# Editing a minibinder against a maltokinase N-terminal cap domain-containing protein

The target is a maltokinase N-terminal cap domain-containing protein from Micrococcaceae.

Target sequence: MTDPAPCPTGAARFDLTPFERWEAVTLDDVHVGFLHRVLEDGVLTTRMGFAPTPAQRAARGGLPERYLAQTQVGFTPDGGGWAWTTHEDSAGAQRVRIDRERAGIDAAVLPSYAEYLILARVAAAGPLAVDRLEEASPLQGGLRVPRVELRPADAGGSDVRVAVVADGVELGAHLVREGAVVASDWGGGTASTPVADRAAATAGLDAHVVTFAGLPIA

Starting binder sequence: MDEDLKKIFRILGGPNYNFILFGAPNMSKEKKKAVIKLFKKYIKEAGLPDEEYERLVKKLEEYIS

Every structure and effect described here comes from computational prediction, not from measurement.

## Leu12→Ile

Binder Leu12, in helix 1, hydrogen-bonds through its backbone to target Arg144. With Ile here, predicted binding is about the same as for the starting design, which remains the reference. The bond persists, as expected of a contact that does not use the side chain.

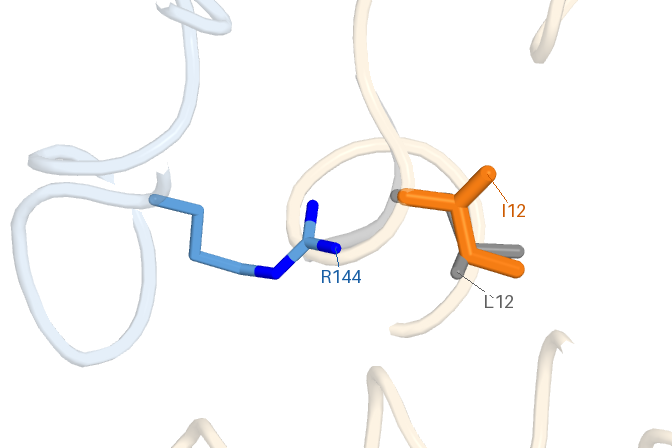
Leu12→Ile beside target Arg144, with the old side chain gray, the new one orange and the target blue. Each close-up shows one of several predicted models, with close polar atoms joined by dashes; the discussion ignores those that don't recur across predictions.

## Gly14→Pro and Asn18→Glu

Binder Gly14, in the loop before helix 2, grazes target Ser112, Tyr113 and Glu134, while binder Asn18 hydrogen-bonds to target Tyr67. The variant is a poorer predicted binder. Pro14 meets target Ala136, and Glu18 still touches Tyr67 but loses the hydrogen bond. Proline may strain the loop, or a charge may suit the aromatic surroundings poorly.

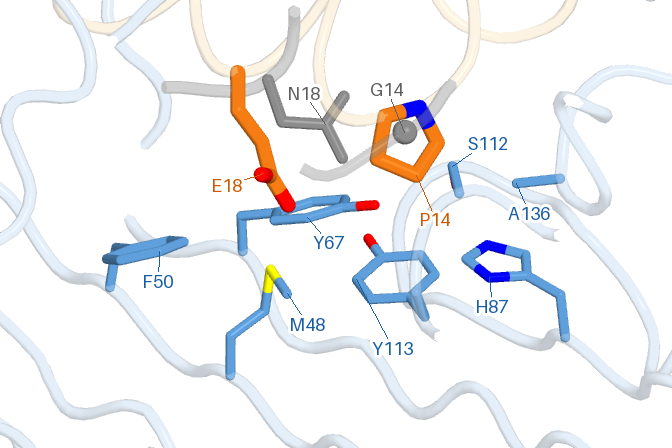
Gly14→Pro and Asn18→Glu with target Phe50, Tyr67, Tyr113 and Ala136.

## Phe9→His

Binder Phe9, in helix 1, has no consistent contact with the target. The edit to His is computed to be favorable, and this variant becomes the reference. His9 makes no lasting contact either, so the contacts do not explain the gain.

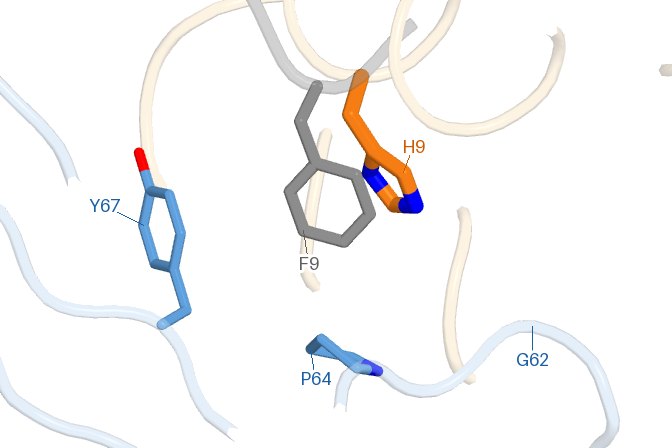
Phe9→His with target Gly62, Pro64 and Tyr67.

## Gly14→Ser and Asn16→Asp

In the reference, the backbone of binder Gly14 hydrogen-bonds to target Glu134. Binder Asn16, in helix 2, bonds to target Arg132 and rests against Leu171 and Trp186. Predicted binding is weaker after the two edits.

Ser14 bonds to Glu134, and Asp16 forms a salt bridge with Arg132 but gives up the nonpolar contacts. The salt bridge may not repay the cost of placing a charge beside hydrophobic residues, though losing glycine's flexibility could also matter.

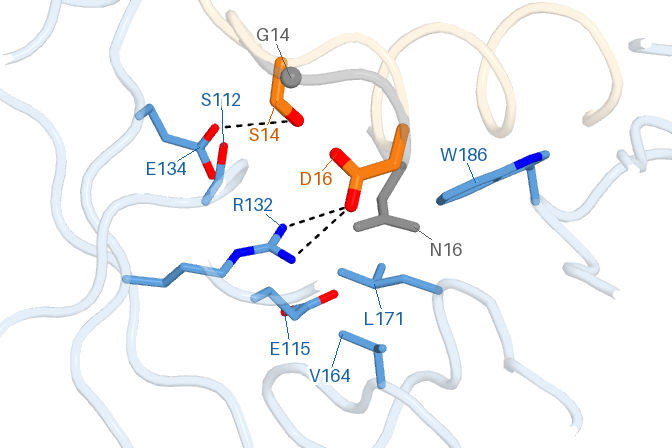
Gly14→Ser and Asn16→Asp with target Arg132, Glu134, Leu171 and Trp186.

## Asn18→Phe

Binder Asn18, in helix 2, now only brushes target Tyr67. Phe leaves predicted binding essentially unchanged and is not kept. Its ring lies against target Phe50, Pro64 and Tyr67, but binder Gly14 and Asn16 lose their hydrogen bonds, which may cancel the benefit.

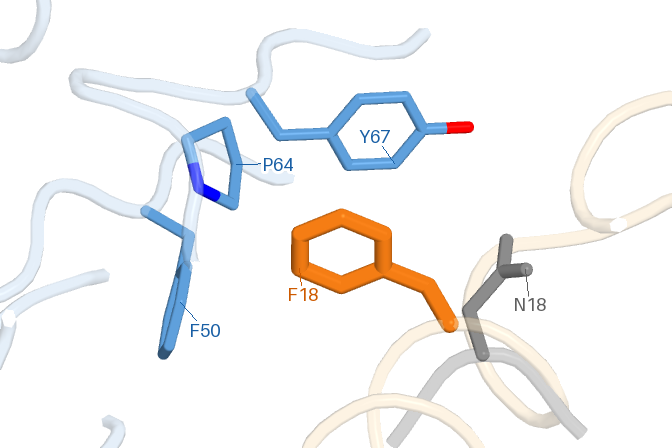
Asn18→Phe with target Phe50, Pro64 and Tyr67.

## Arg10→Lys and Phe19→Leu

Binder Arg10, in helix 1, forms a salt bridge with target Asp89, bonds to the Ala91 backbone and touches Leu139 and Gln140. Binder Phe19, in helix 2, sits among target Met48, Phe50, Trp186 and Thr190. The result is a large predicted loss.

Lys10 scarcely reaches Gln140, and Leu19 keeps only Phe50 and Thr190. Both edits look conservative, but lysine lacks arginine's broad hydrogen-bonding group and leucine covers less surface than a ring. Either could be responsible.

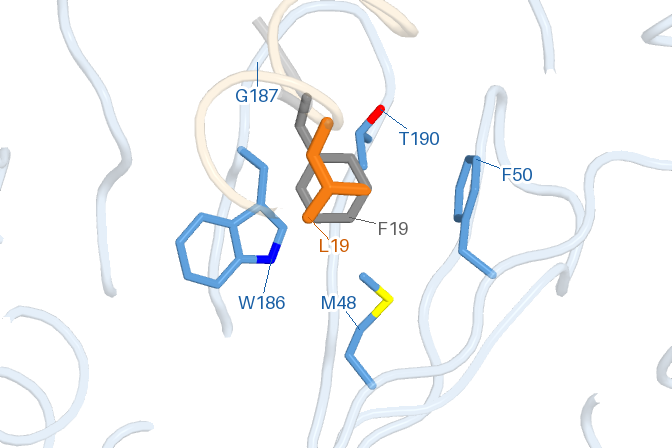
Phe19→Leu with target Met48, Phe50, Trp186 and Thr190.

## Ile20→Leu and Tyr63→Trp

Binder Ile20, in helix 2, touches target Leu171, and binder Tyr63, in helix 4, touches target Gly62. This variant is a better predicted binder, and both edits join His9 in the reference.

Leu20 keeps Leu171 and adds target Gly187, while Trp63 spreads over the target loop at Arg60, Gly62 and Leu63. A closer fit at either site could account for the gain.

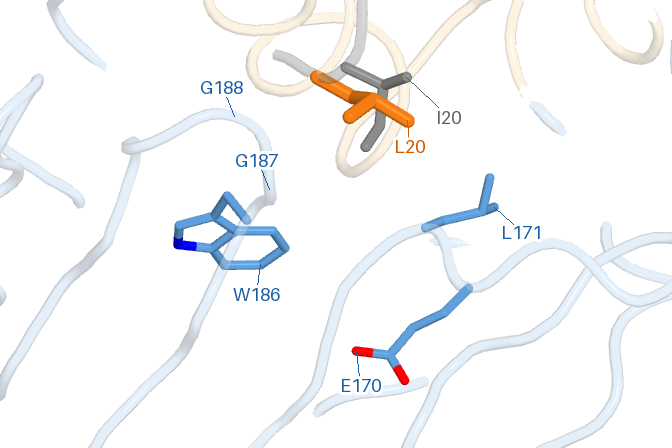
Ile20→Leu with target Leu171, Trp186 and Gly187.

## Asn16→Gln and Phe19→Trp

Binder Asn16 contacts target Arg132 and Leu171, while binder Phe19 nestles against target Val25, Phe50, Trp186 and Thr190. Enlarging both is computed to be strongly unfavorable.

Gln16 keeps the same partners, and Trp19 trades Val25 for target Met48. Elsewhere, binder Arg10, Ile11 and Gly14 lose backbone hydrogen bonds, so the added bulk may disturb how the binder seats.

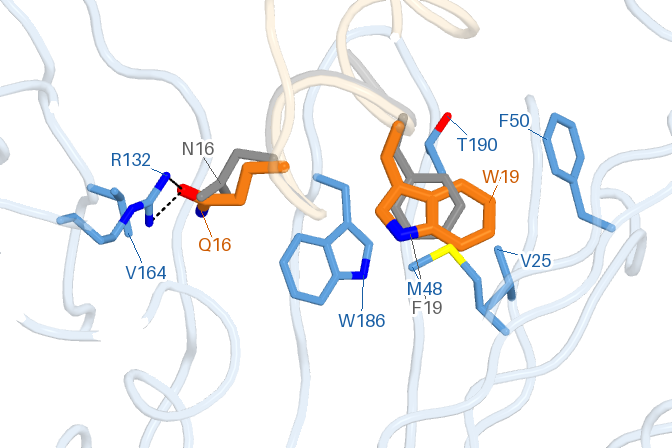
Asn16→Gln and Phe19→Trp with target Val25, Met48, Phe50, Arg132 and Trp186.

## Glu45→Leu

Binder Glu45, in helix 3, has no stable partner on the target. With Leu, predicted binding is much weaker. Leu45 reaches target Leu143, but binder Ile11 and Gly14 lose backbone bonds to target Arg144 and Ser112. Removing a negative charge near Arg144 may contribute, though the contacts do not clearly explain so large a loss.

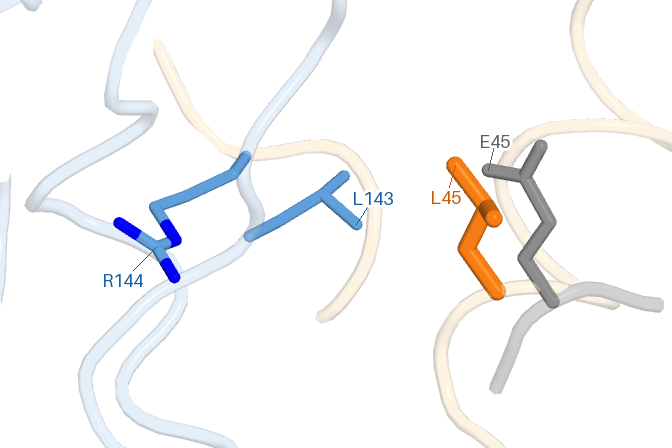
Glu45→Leu with target Leu143 and Arg144.

## Pro15→Met and Asn18→Phe

Binder Pro15, at the start of helix 2, touches target Ser112, Tyr113 and Trp186. Binder Asn18 skims target Met48, Tyr67 and Tyr113. The pair gives a predicted gain, and both edits enter the reference.

Met15 reaches target Leu35 and Met48 while keeping Tyr113 and Trp186, and Phe18 covers target Met48, Phe50 and Tyr67. Together they plausibly fill one hydrophobic patch. Phe18 alone was neutral in an earlier reference, so its value may depend on its neighbors.

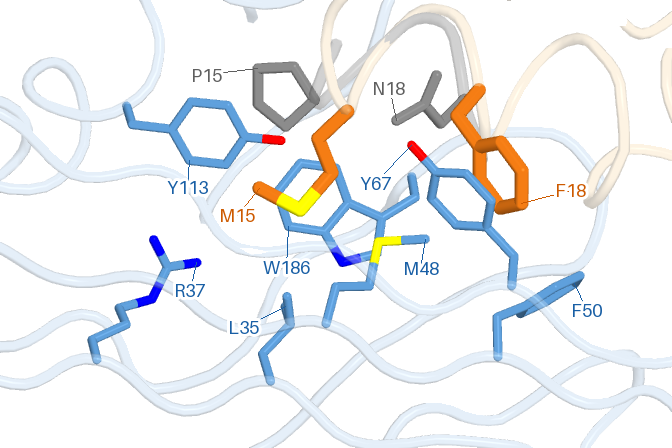
Pro15→Met and Asn18→Phe with target Leu35, Met48, Phe50, Tyr67, Tyr113 and Trp186.

## Tyr17→Asp and Val35→Ser

Binder Tyr17, in helix 2, lies against target Glu134 and Leu171, while binder Val35, in helix 3, grazes target Val169. The variant is a far poorer predicted binder.

Asp17 loses the ring's packing and puts a negative charge beside Glu134, a likely source of repulsion. Ser35 still grazes Val169, but it could also weaken the binder's own fold.

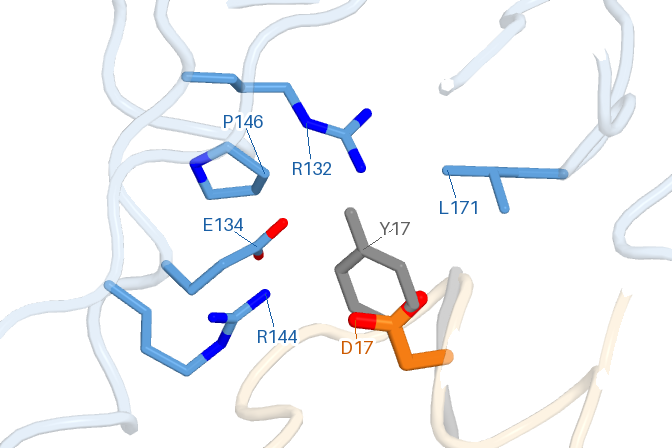
Tyr17→Asp with target Arg132, Glu134 and Leu171.

## Asn16→Arg and Leu20→Ile

Binder Asn16 hydrogen-bonds to target Arg132, and both it and binder Leu20 touch target Leu171. These edits bring a predicted loss.

Arg16 gains a salt bridge with target Glu115 and a hydrogen bond to His174, but sits near the positive Arg132, which may offset them. Ile20, a return to the starting residue, touches target Leu171 and Gly187 and may share in the loss.

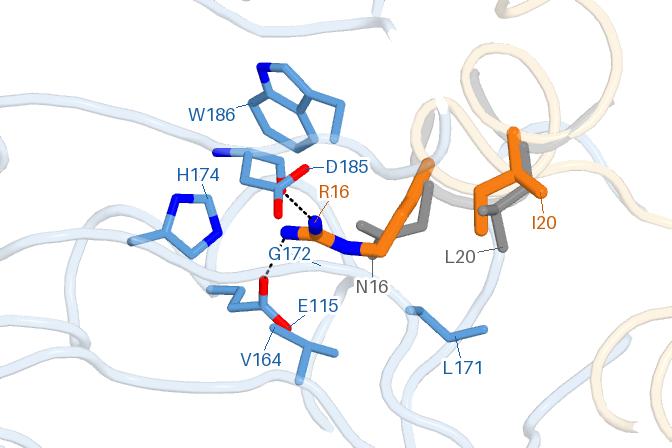
Asn16→Arg and Leu20→Ile with target Glu115, Leu171, His174 and Trp186.

## Phe19→Lys

Binder Phe19 is surrounded by target Val25, Met48, Phe50, Trp186 and Thr190. Lys alone makes predicted binding much weaker. It retains only Trp186, and binder Met15 loses target Leu35 and Met48. This largely nonpolar pocket probably needs the ring's surface and offers little to stabilize a charge.

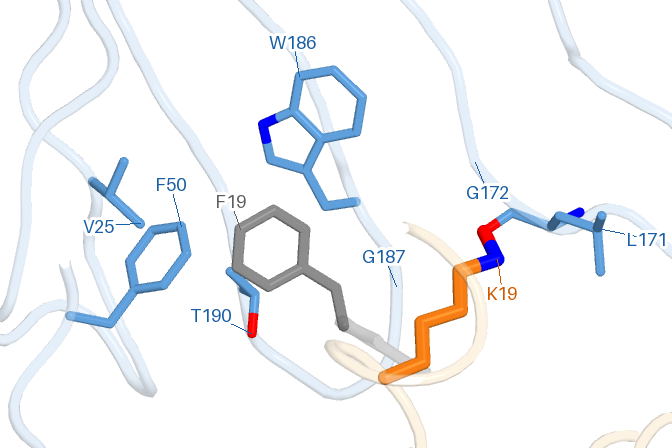
Phe19→Lys with target Val25, Phe50, Trp186 and Thr190.

## Leu20→Glu and Ala34→Glu

Binder Leu20 rests on target Leu171, and binder Ala34, in helix 3, on target Val169. The two glutamates are computed to be unfavorable. Glu34 keeps its contact, while Glu20 makes only glancing ones. Both put charge against hydrophobic side chains, where shedding water is likely costly.

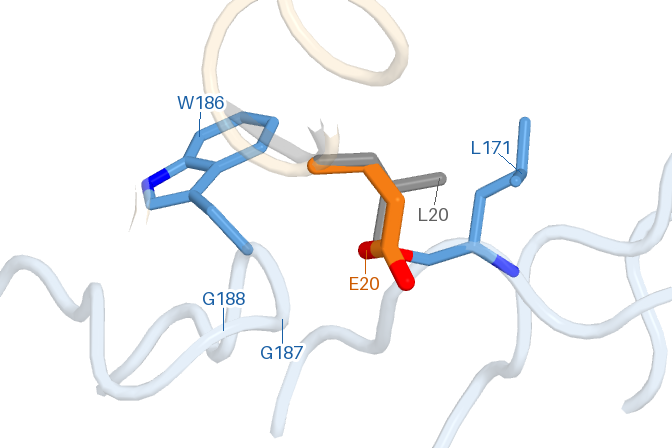
Leu20→Glu with target Leu171, Trp186, Gly187 and Gly188.

## Phe18→Asn and Trp63→Tyr

Binder Phe18 covers target Met48, Phe50 and Tyr67. Binder Trp63 lies along the target loop from Arg60 to Leu63, with a backbone bond to Arg60. Restoring both starting residues causes a large predicted loss.

The binder shifts, with Asn18 just brushing Tyr67 and Tyr63 touching only target Gly62. The larger rings probably help hold its orientation, although their shares cannot be separated.

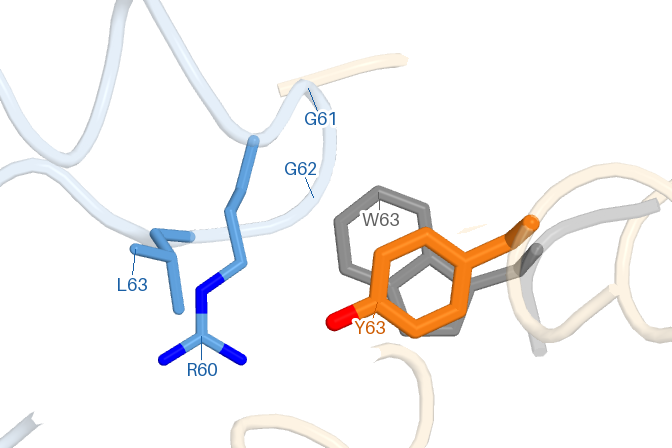
Trp63→Tyr with target Arg60, Gly61, Gly62 and Leu63.

## His9→Met and Met15→Val

Binder His9 now touches and hydrogen-bonds to target Tyr67, while binder Met15 spans target Leu35, Met48, Tyr113 and Trp186. The edits are computed to be roughly neutral, so the reference stands.

Met9 still touches Tyr67, and Val15 keeps only Tyr113. New contacts from binder Arg10 to target Ala91, Leu139 and Gln140 may compensate, or the lost ones may matter little.

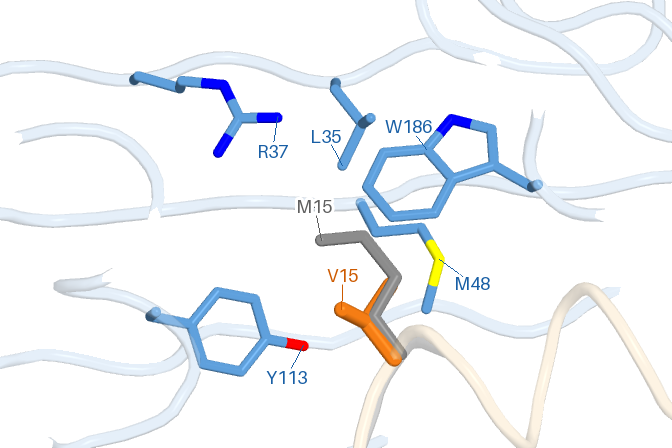
Met15→Val with target Leu35, Met48, Tyr113 and Trp186.

## Lys6→Val and Leu20→Phe

Binder Lys6, in helix 1, touches target Ala91, and binder Leu20 touches target Leu171. This variant is a much poorer predicted binder.

Both contacts survive and Phe20 adds target Gly187, but binder Asn16 and Ala34 lose target Leu171 and Val169, respectively. The ring may wedge the surfaces apart, or valine may destabilize helix 1.

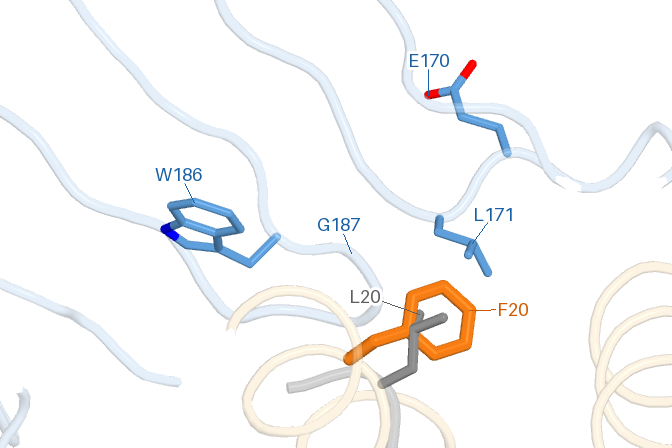
Leu20→Phe with target Glu170, Leu171, Trp186 and Gly187.

## The final design

The best design carries Phe9→His, Pro15→Met, Asn18→Phe, Ile20→Leu and Tyr63→Trp. Its predicted binding is far stronger than that of the starting design, and its interface is modelled with confidence.

Final binder sequence: MDEDLKKIHRILGGMNYFFLLFGAPNMSKEKKKAVIKLFKKYIKEAGLPDEEYERLVKKLEEWIS

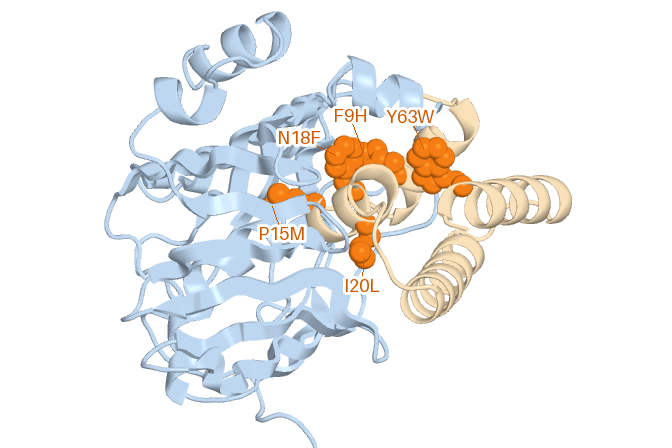
The final complex, with the target pale blue, the binder pale orange and the side chains that differ from the start as orange spheres.

## What this target wants from a binder

The predictions favor a hydrophobic face on binder helix 2, set against target Met48, Phe50, Tyr67, Leu171 and Trp186. Phe19 has the clearest support: Lys alone gives a large predicted loss, as do pairs containing Leu or Trp. Around it, the favored binder has aromatic residues at 17 and 18, Leu at 20 and a nonpolar residue at 15. In helix 4, the broad ring of Trp63 covers the target's Arg60 loop.

Among the binder's other positions, the predictions favor keeping Arg10, a flexible Gly14 and a small, neutral Asn16 facing target Arg132, although this evidence comes from paired edits. Single edits support His over Phe at 9 and Glu over Leu at 45, without a clear explanation from the contacts.

The predictions argue against charges at binder positions 16 through 20 and against extra bulk at 19 and 20. An added salt bridge or nonpolar contact does not ensure a predicted gain, particularly when contacts elsewhere are lost.